The target was a bacterial PadR family transcriptional regulator with this sequence: MRGRGSAGHGHKGERRRPPGGRVRSIVQPRVLFLLVQKAAYGYELMEELNKAEGAAIDPALLYRTLHRFQADGLVSSTWDTDAPGAARRVYEITAEGLEYLHAWVVELVRTRERLDRFLHEYEVYFREERR

The starting design was an 81-residue minibinder: NKFLTREELKVIKDAANGFYDLLERKGITDEEVDEDNIPEVHREFMEGFLANADSNGTTGEEKKRHAAIASKFFYSLVYSQ

This is the structural model for those sequences.
Amino acid sequence: MRGRGSAGHGHKGERRRPPGGRVRSIVQPRVLFLLVQKAAYGYELMEELNKAEGAAIDPALLYRTLHRFQADGLVSSTWDTDAPGAARRVYEITAEGLEYLHAWVVELVRTRERLDRFLHEYEVYFREERR
Amino acid sequence: NKFLTREELKVIKDAANGFYDLLERKGITDEEVDEDNIPEVHREFMEGFLANADSNGTTGEEKKRHAAIASKFFYSLVYSQ
Repeated sequence: MRGRGSAGHGHKGERRRPPGGRVRSIVQPRVLFLLVQKAAYGYELMEELNKAEGAAIDPALLYRTLHRFQADGLVSSTWDTDAPGAARRVYEITAEGLEYLHAWVVELVRTRERLDRFLHEYEVYFREERR
Repeated sequence: NKFLTREELKVIKDAANGFYDLLERKGITDEEVDEDNIPEVHREFMEGFLANADSNGTTGEEKKRHAAIASKFFYSLVYSQ
């Protein structure tokens, strides 16, 4: 699922930021998690993502994510028929999507452990340097 | 990215639906939208978006602002892969 390139933009960039200066959050598993809680319209997901992340999320990321999840059978959608000219998609997680989310969380825990290990080693090294 | 109003999010919802409907009609995936066909796909996308805006009664300065939002969304989507 991690087909997107990381935020390392070393070429042509005249300004260099630390990697992660424009934080790419865990939007994809967050989308699935929000849909576990309730079915939702895309714009509602956008509002919830912004709130959860505390930052403005690129809507292109959300709608591409929803499209690809739907293509992979992780999410389904139906048209809300409240009005003919104002049709809106309601997104729902599937059983496959829930299983995928659980597996994704296992990988997130492993990633957190690796990050914790590095940050601990960093802290120890520079504490010793001050000695 | 800036936080978007609820009205702007509704414009983006319409743009997203229109974009993927267009790709389905053309028989291509979003990964197949590249520098060779971006101008043509963008033009067709904007034509459909503006037709939808017209049918919803969006005119004048509001239509221009919505078009700018839709165009930005298009480029964000095709270049953010």

The site was largely helical, with loops and strands at its edges. Binder Ile12, Ala16, Phe73 and Leu77 covered a patch formed by target Pro59, Ala60 and Tyr63, while binder Leu9 lay against target Tyr43 and Met46. The binder's opening loop ran along target Ala55 and Ala56, and polar contacts reached target Glu47, Arg64 and Arg68. All structures and binding effects described here were computed, and none was tested experimentally.

The starting sequence served as the working design, and the first mutant added Y20H and S76H. Binder Tyr20, in helix 1, had rested against target His67, while Ser76, in helix 3, had only grazed target Asp58, Ala60 and Arg64. With these mutations, predicted binding came out far weaker than for the working design. The mutant could not be placed reliably on the target, so there were no new contacts to read. The smaller, polar ring at position 20 may have packed poorly, or the added bulk at 76 may have crowded the interface.

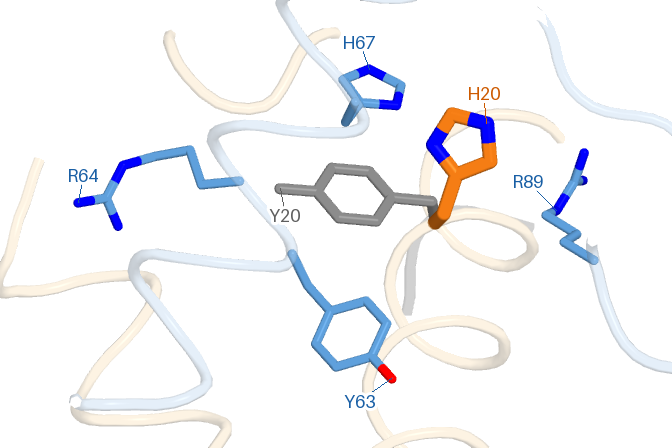
Y20H is overlaid on the earlier design's pose, with the old side chain gray, the new one orange, and target Tyr63, Arg64, His67 and Arg89 blue. In every panel, a dashed line is a polar contact in that particular model; the text goes by what most predictions agree on, which may be fewer bonds.

Next came N1E and E31L, both in binder loops. Asn1 had touched target Ala56 and Asp58, and Glu31 had formed a salt bridge with target Arg68. With the pair swapped in, the design ended up a much weaker predicted binder. No dependable pose emerged. Leucine could not keep the salt bridge, and glutamate at position 1 may have been repelled by target Asp58.

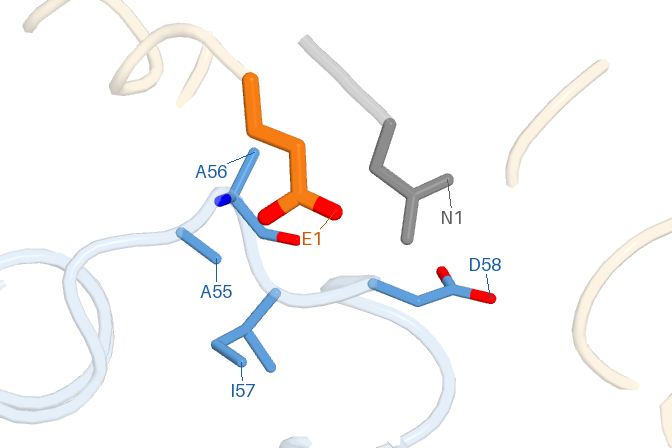
N1E is overlaid on the earlier pose beside target Ala55, Ala56, Ile57 and Asp58.

N1Q and F73M changed the same terminal asparagine along with binder Phe73, in helix 3, whose ring had covered target Pro59, Ala60 and Tyr63. In this mutant, modelled recognition of the target was poorer than in the working design. Gln1 now touched target Ala55, and Met73 kept the ring's partners. A flexible chain may have fitted the proline and tyrosine less well than a flat ring, though the shift at position 1 could also have mattered.

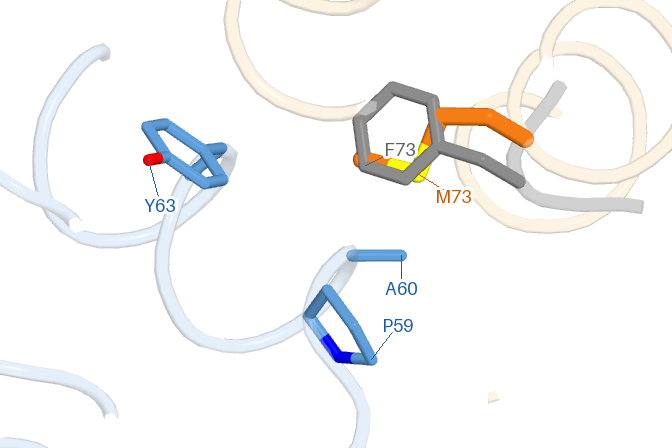
F73M is shown with target Pro59, Ala60 and Tyr63.

The next mutant combined D21E and S80N. Binder Asp21, in helix 1, had made no lasting target contact, while Ser80, in the closing loop, had hydrogen-bonded to target Arg64. With these mutations, computed binding came out stronger than for the working design. Glu21 still had no steady partner, and Asn80 kept only the backbone hydrogen bond to Arg64, so the contacts did not explain the gain. Both mutations were carried forward into the working design.

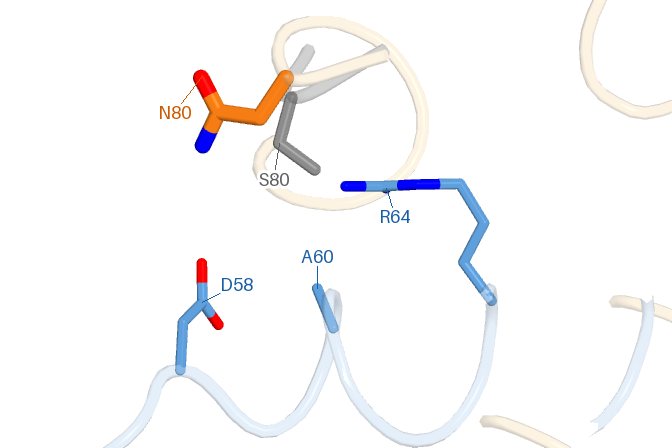
S80N is shown with target Asp58, Ala60 and Arg64.

Y20F and F73M then altered the binder rings that had faced target His67 and the patch around target Pro59, respectively. Once they were swapped in, the mutant ended up a far weaker predicted binder than the new working design. Its position on the target was uncertain. F73M had appeared in a milder loss earlier, which hinted that the hydroxyl of Tyr20 was useful, but the two mutants differed elsewhere too.

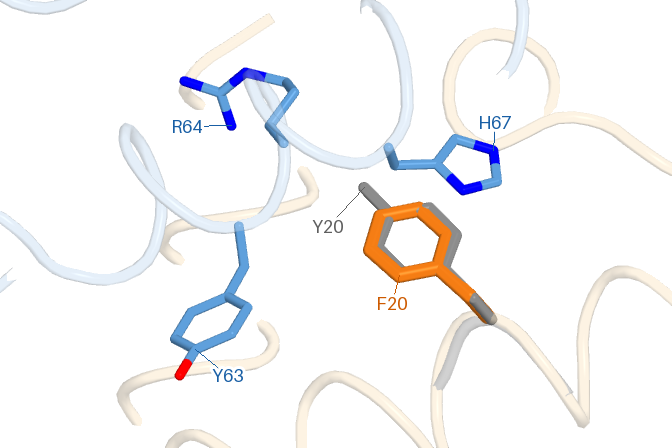
Y20F is overlaid on the earlier pose near target Tyr63, Arg64 and His67.

A16Y and Y20T lay a turn apart on binder helix 1, where Ala16 had sat against target Tyr63 and Tyr20 against target His67. In this mutant, predicted recognition was far poorer than in the working design. The new contacts could not be trusted. Tyrosine may have been too large for the space an alanine had filled, while threonine, short and branched, would offer less packing surface and suit a helix poorly.

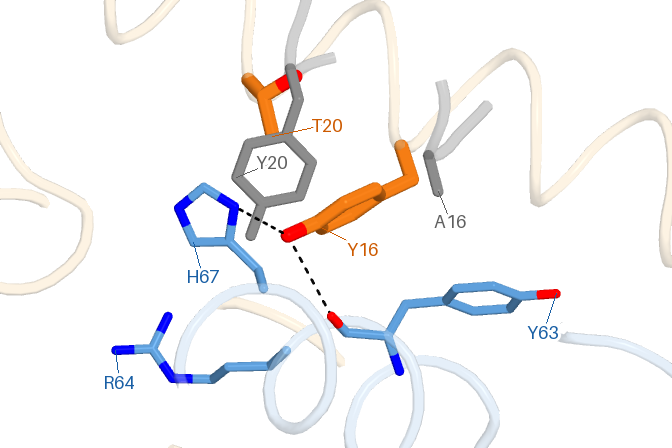
A16Y and Y20T are shown with target Tyr63, Arg64 and His67.

N1D and F73E introduced two acids. In the working design, Asn1 touched target Ala56, and Phe73 still covered target Pro59, Ala60 and Tyr63. With these mutations, modelled binding came out far weaker. No reliable complex was found. Burying a carboxylate against a largely nonpolar patch was probably costly, since it would shed water without gaining a countercharge, and target Asp58 may have repelled either acid.

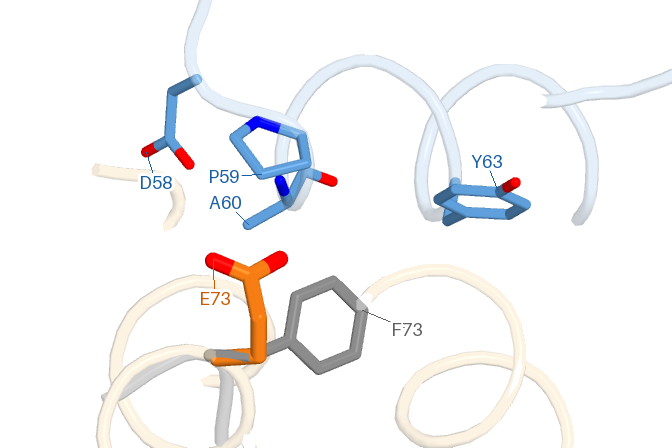
F73E is overlaid on the earlier pose with target Asp58, Pro59, Ala60 and Tyr63.

N1M and N17I made two binder asparagines hydrophobic. Asn1 had lain against target Ala56, and Asn17, in helix 1, had just brushed target Trp79 and Arg89. Swapping them in left a much weaker predicted binder than the working design. It had no well-defined pose, and such modest original contacts did not explain so large a loss. One possibility was that a polar amide suited the neighbourhood of target Arg89 better than isoleucine.

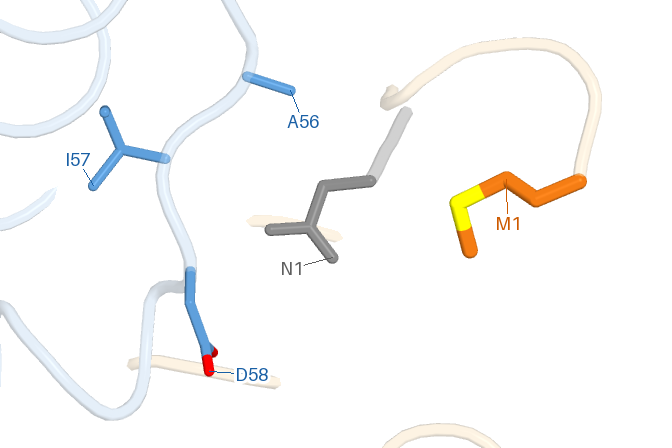
N1M is overlaid on the earlier pose beside target Ala56, Ile57 and Asp58.

L9I and N80Y followed. Binder Leu9, in helix 1, had nestled against target Tyr43 and Met46, and Asn80 had made a backbone hydrogen bond with target Arg64. In this mutant, computed recognition was much poorer than in the working design. The binding geometry was unresolved. Isoleucine branches closer to the backbone than leucine and may have spoiled the fit, or the bulky tyrosine may have displaced the closing loop.

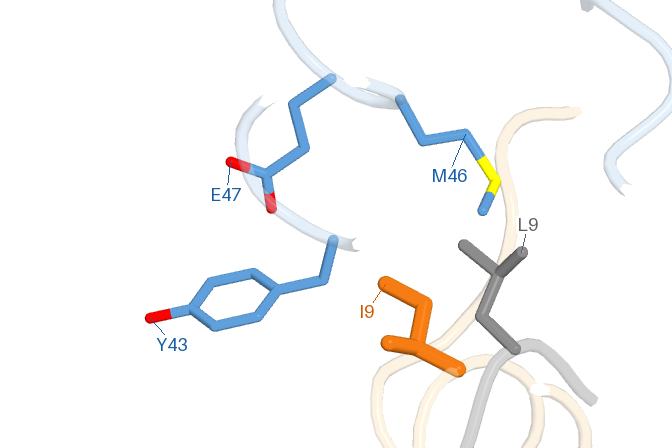
L9I is shown with target Tyr43, Met46 and Glu47.

F73L and N80S replaced the binder's ring over target Pro59, Ala60 and Tyr63 and restored the original serine beside target Arg64. With this pair, predicted binding came out far weaker than for the working design. No credible placement was obtained. Because serine had been compatible with the starting interface, suspicion fell mainly on leucine, which is hydrophobic but lacks a broad aromatic face.

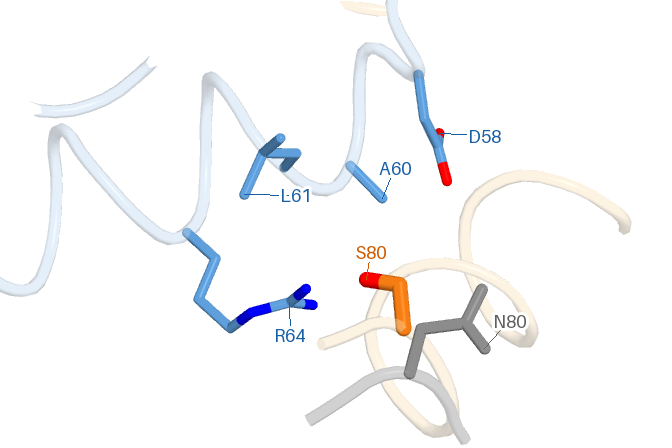
N80S is overlaid on the earlier pose with target Asp58, Ala60, Leu61 and Arg64.

N1I and Y20L put aliphatic side chains where binder Asn1 had met target Ala56 and Tyr20 had met target His67. With both swapped in, the mutant ended up a far weaker binder in the model than the working design. Its contacts could not be assigned. Leucine may have been a poor substitute for ring packing against histidine, although its effect could not be separated from that of N1I.

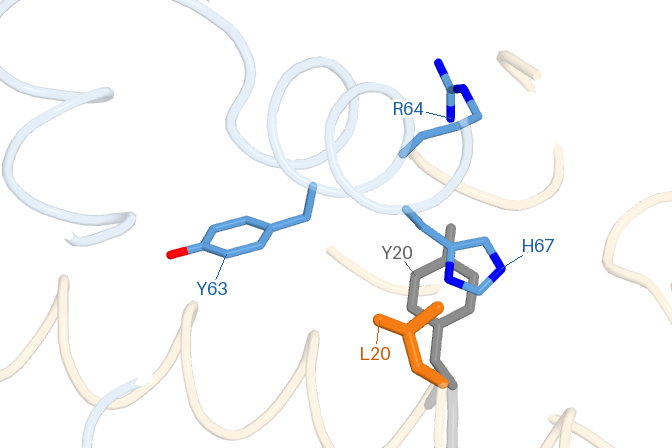
Y20L is overlaid on the earlier pose near target Tyr63, Arg64 and His67.

N1Q and F3I both fell in the binder's opening loop, where Asn1 had touched target Ala56 and Phe3 had spanned target Asn50, Ala55 and Ala56. In this mutant, predicted recognition was intact, about equal to that of the working design. Gln1 reached target Ala56 and Asp58, while Ile3 kept Asn50 and Ala56 but lost Ala55. The loop seemed to tolerate a smaller hydrophobic residue, at least alongside glutamine. The working design stayed unchanged.

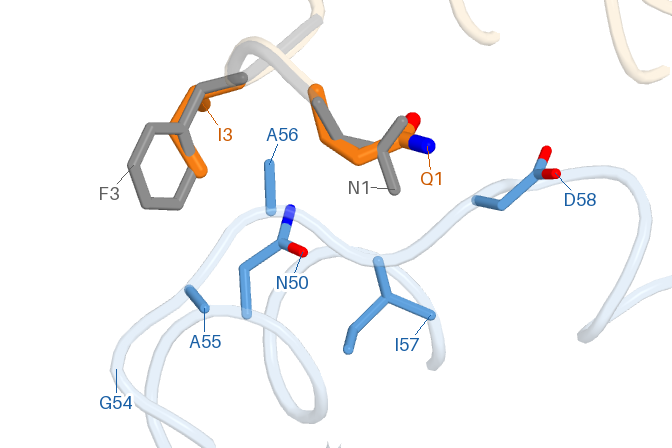
F3I and N1Q are shown with target Asn50 and the stretch from Gly54 to Asp58.

N1Q was next paired with F73H, again changing the binder's contacts with target Ala56 and with target Pro59, Ala60 and Tyr63. With these mutations, expected binding came out far weaker than for the working design. The model settled on no clear pose. Since N1Q had just been tolerated, histidine was the likelier cause: although aromatic, it is smaller and more polar than phenylalanine.

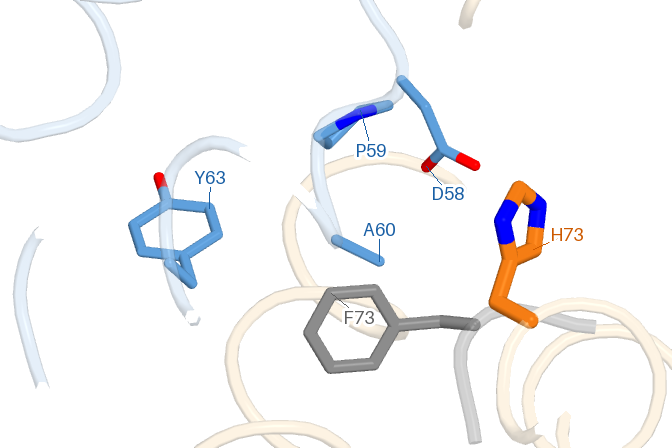
F73H is overlaid on the earlier pose with target Asp58, Pro59, Ala60 and Tyr63.

Another mutant joined N1Q to K13D. Binder Asn1 had touched target Ala56, and Lys13, in helix 1, had made only glancing contact with target Tyr63, Ala87 and Arg88. Swapping in the pair gave a far stronger predicted binder than the working design. Gln1 had no steady contact, but Asp13 packed against target Tyr63, hydrogen-bonded to it and formed a salt bridge with target Arg88. Binder Asp14 also paired with Arg88, and binder Lys10 settled against target Tyr43 and Arg88. Meanwhile, binder Leu4 loosened from target Pro59, and binder Asp30 and Glu31 lost their salt bridges to target Arg68. Reversing the charge beside Arg88 probably turned repulsion into attraction, although K13D was never tried alone. Both mutations entered the working design.

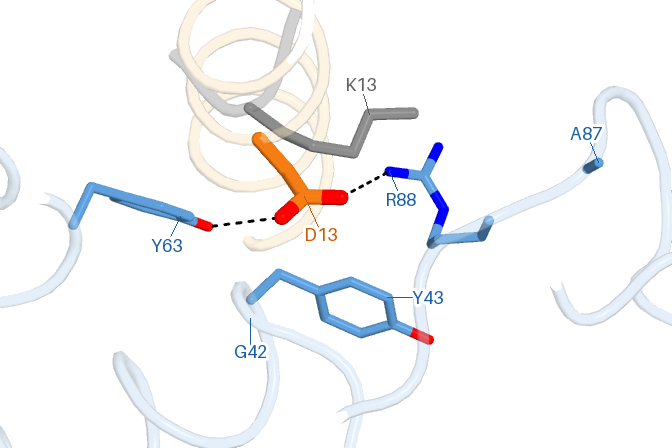
K13D is shown with target Gly42, Tyr43, Tyr63, Ala87 and Arg88.

L4Y and I12E were made on that background. Binder Leu4, in the opening loop, had been skimming target Pro59, while Ile12, in helix 1, had pressed against target Pro59 and Tyr63. In this mutant, modelled recognition was poorer than in the working design. Tyr4 found no stable partner, and Glu12 kept Pro59 but lost Tyr63. The likely cost was trading hydrophobic packing for a charge on this nonpolar patch, though L4Y may have contributed.

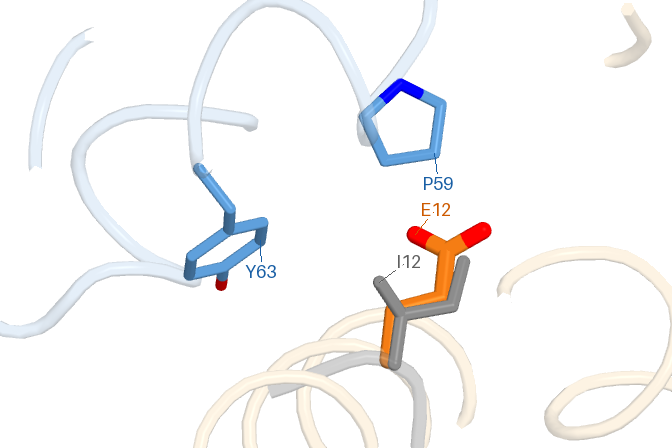
I12E is shown with target Pro59 and Tyr63.

Y20R and L77Y changed binder Tyr20, which had leaned on target His67, and Leu77, in helix 3, which had covered target Ala60. With these mutations, predicted binding came out about equal to that of the working design. Arg20 hydrogen-bonded to target Gln70 and Ser77 and lay against target Arg89 despite their like charges. Tyr77 rested on target Arg64 and made a backbone hydrogen bond with it. Binder Ser76 switched its hydrogen bonding from target Arg64 to Asp58, binder Asp30 met target His67, and binder Glu31 regained its salt bridge to target Arg68. Gains and losses apparently balanced, and neither mutation was kept.

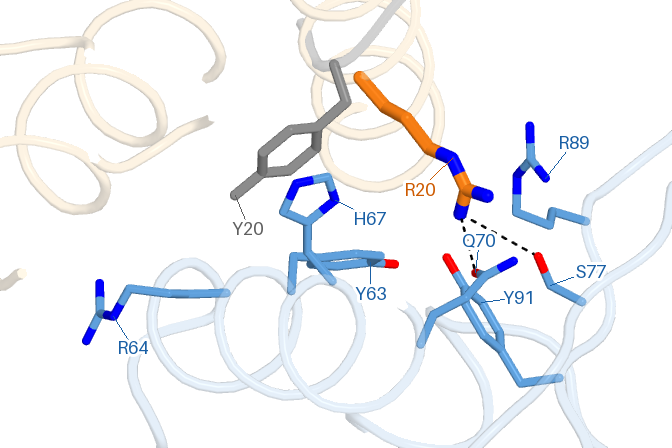
Y20R is shown with target residues including His67, Gln70, Ser77 and Arg89.

The best design overall carried N1Q, K13D, D21E and S80N, and was predicted to bind far more strongly than the start, with a confidently modelled interface. Its sequence was: QKFLTREELKVIDDAANGFYELLERKGITDEEVDEDNIPEVHREFMEGFLANADSNGTTGEEKKRHAAIASKFFYSLVYNQ

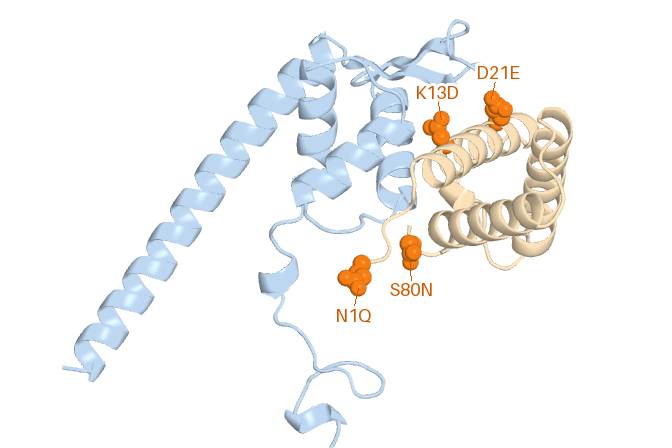
The whole final complex is shown with the target pale blue, the binder pale orange and the side chains that differ from the start as orange spheres.

Taken together, the predictions favored a hydrophobic core bordered by matched polar contacts, though paired mutations left each position's role an inference. The core used binder Ile12, a small Ala16, Phe73 and Leu77 over target Pro59, Ala60 and Tyr63, with binder Leu9 on target Tyr43 and Met46 and a hydrophobic residue at position 3 near target Ala56. Around it, the favored design placed acids at 13 and 14 beside target Arg88, Arg6 beside target Glu47, and Asn17 against target Trp79 and Arg89, while binder positions 76 and 80 made backbone hydrogen bonds with target Arg64. Tyrosine suited position 20, where only arginine, accompanied by L77Y, held level. The predictions argued against a positive charge at binder position 13, an acid at 12, bulk at 16, and replacing Phe73, since every mutant with methionine, leucine, histidine or glutamate there fared worse.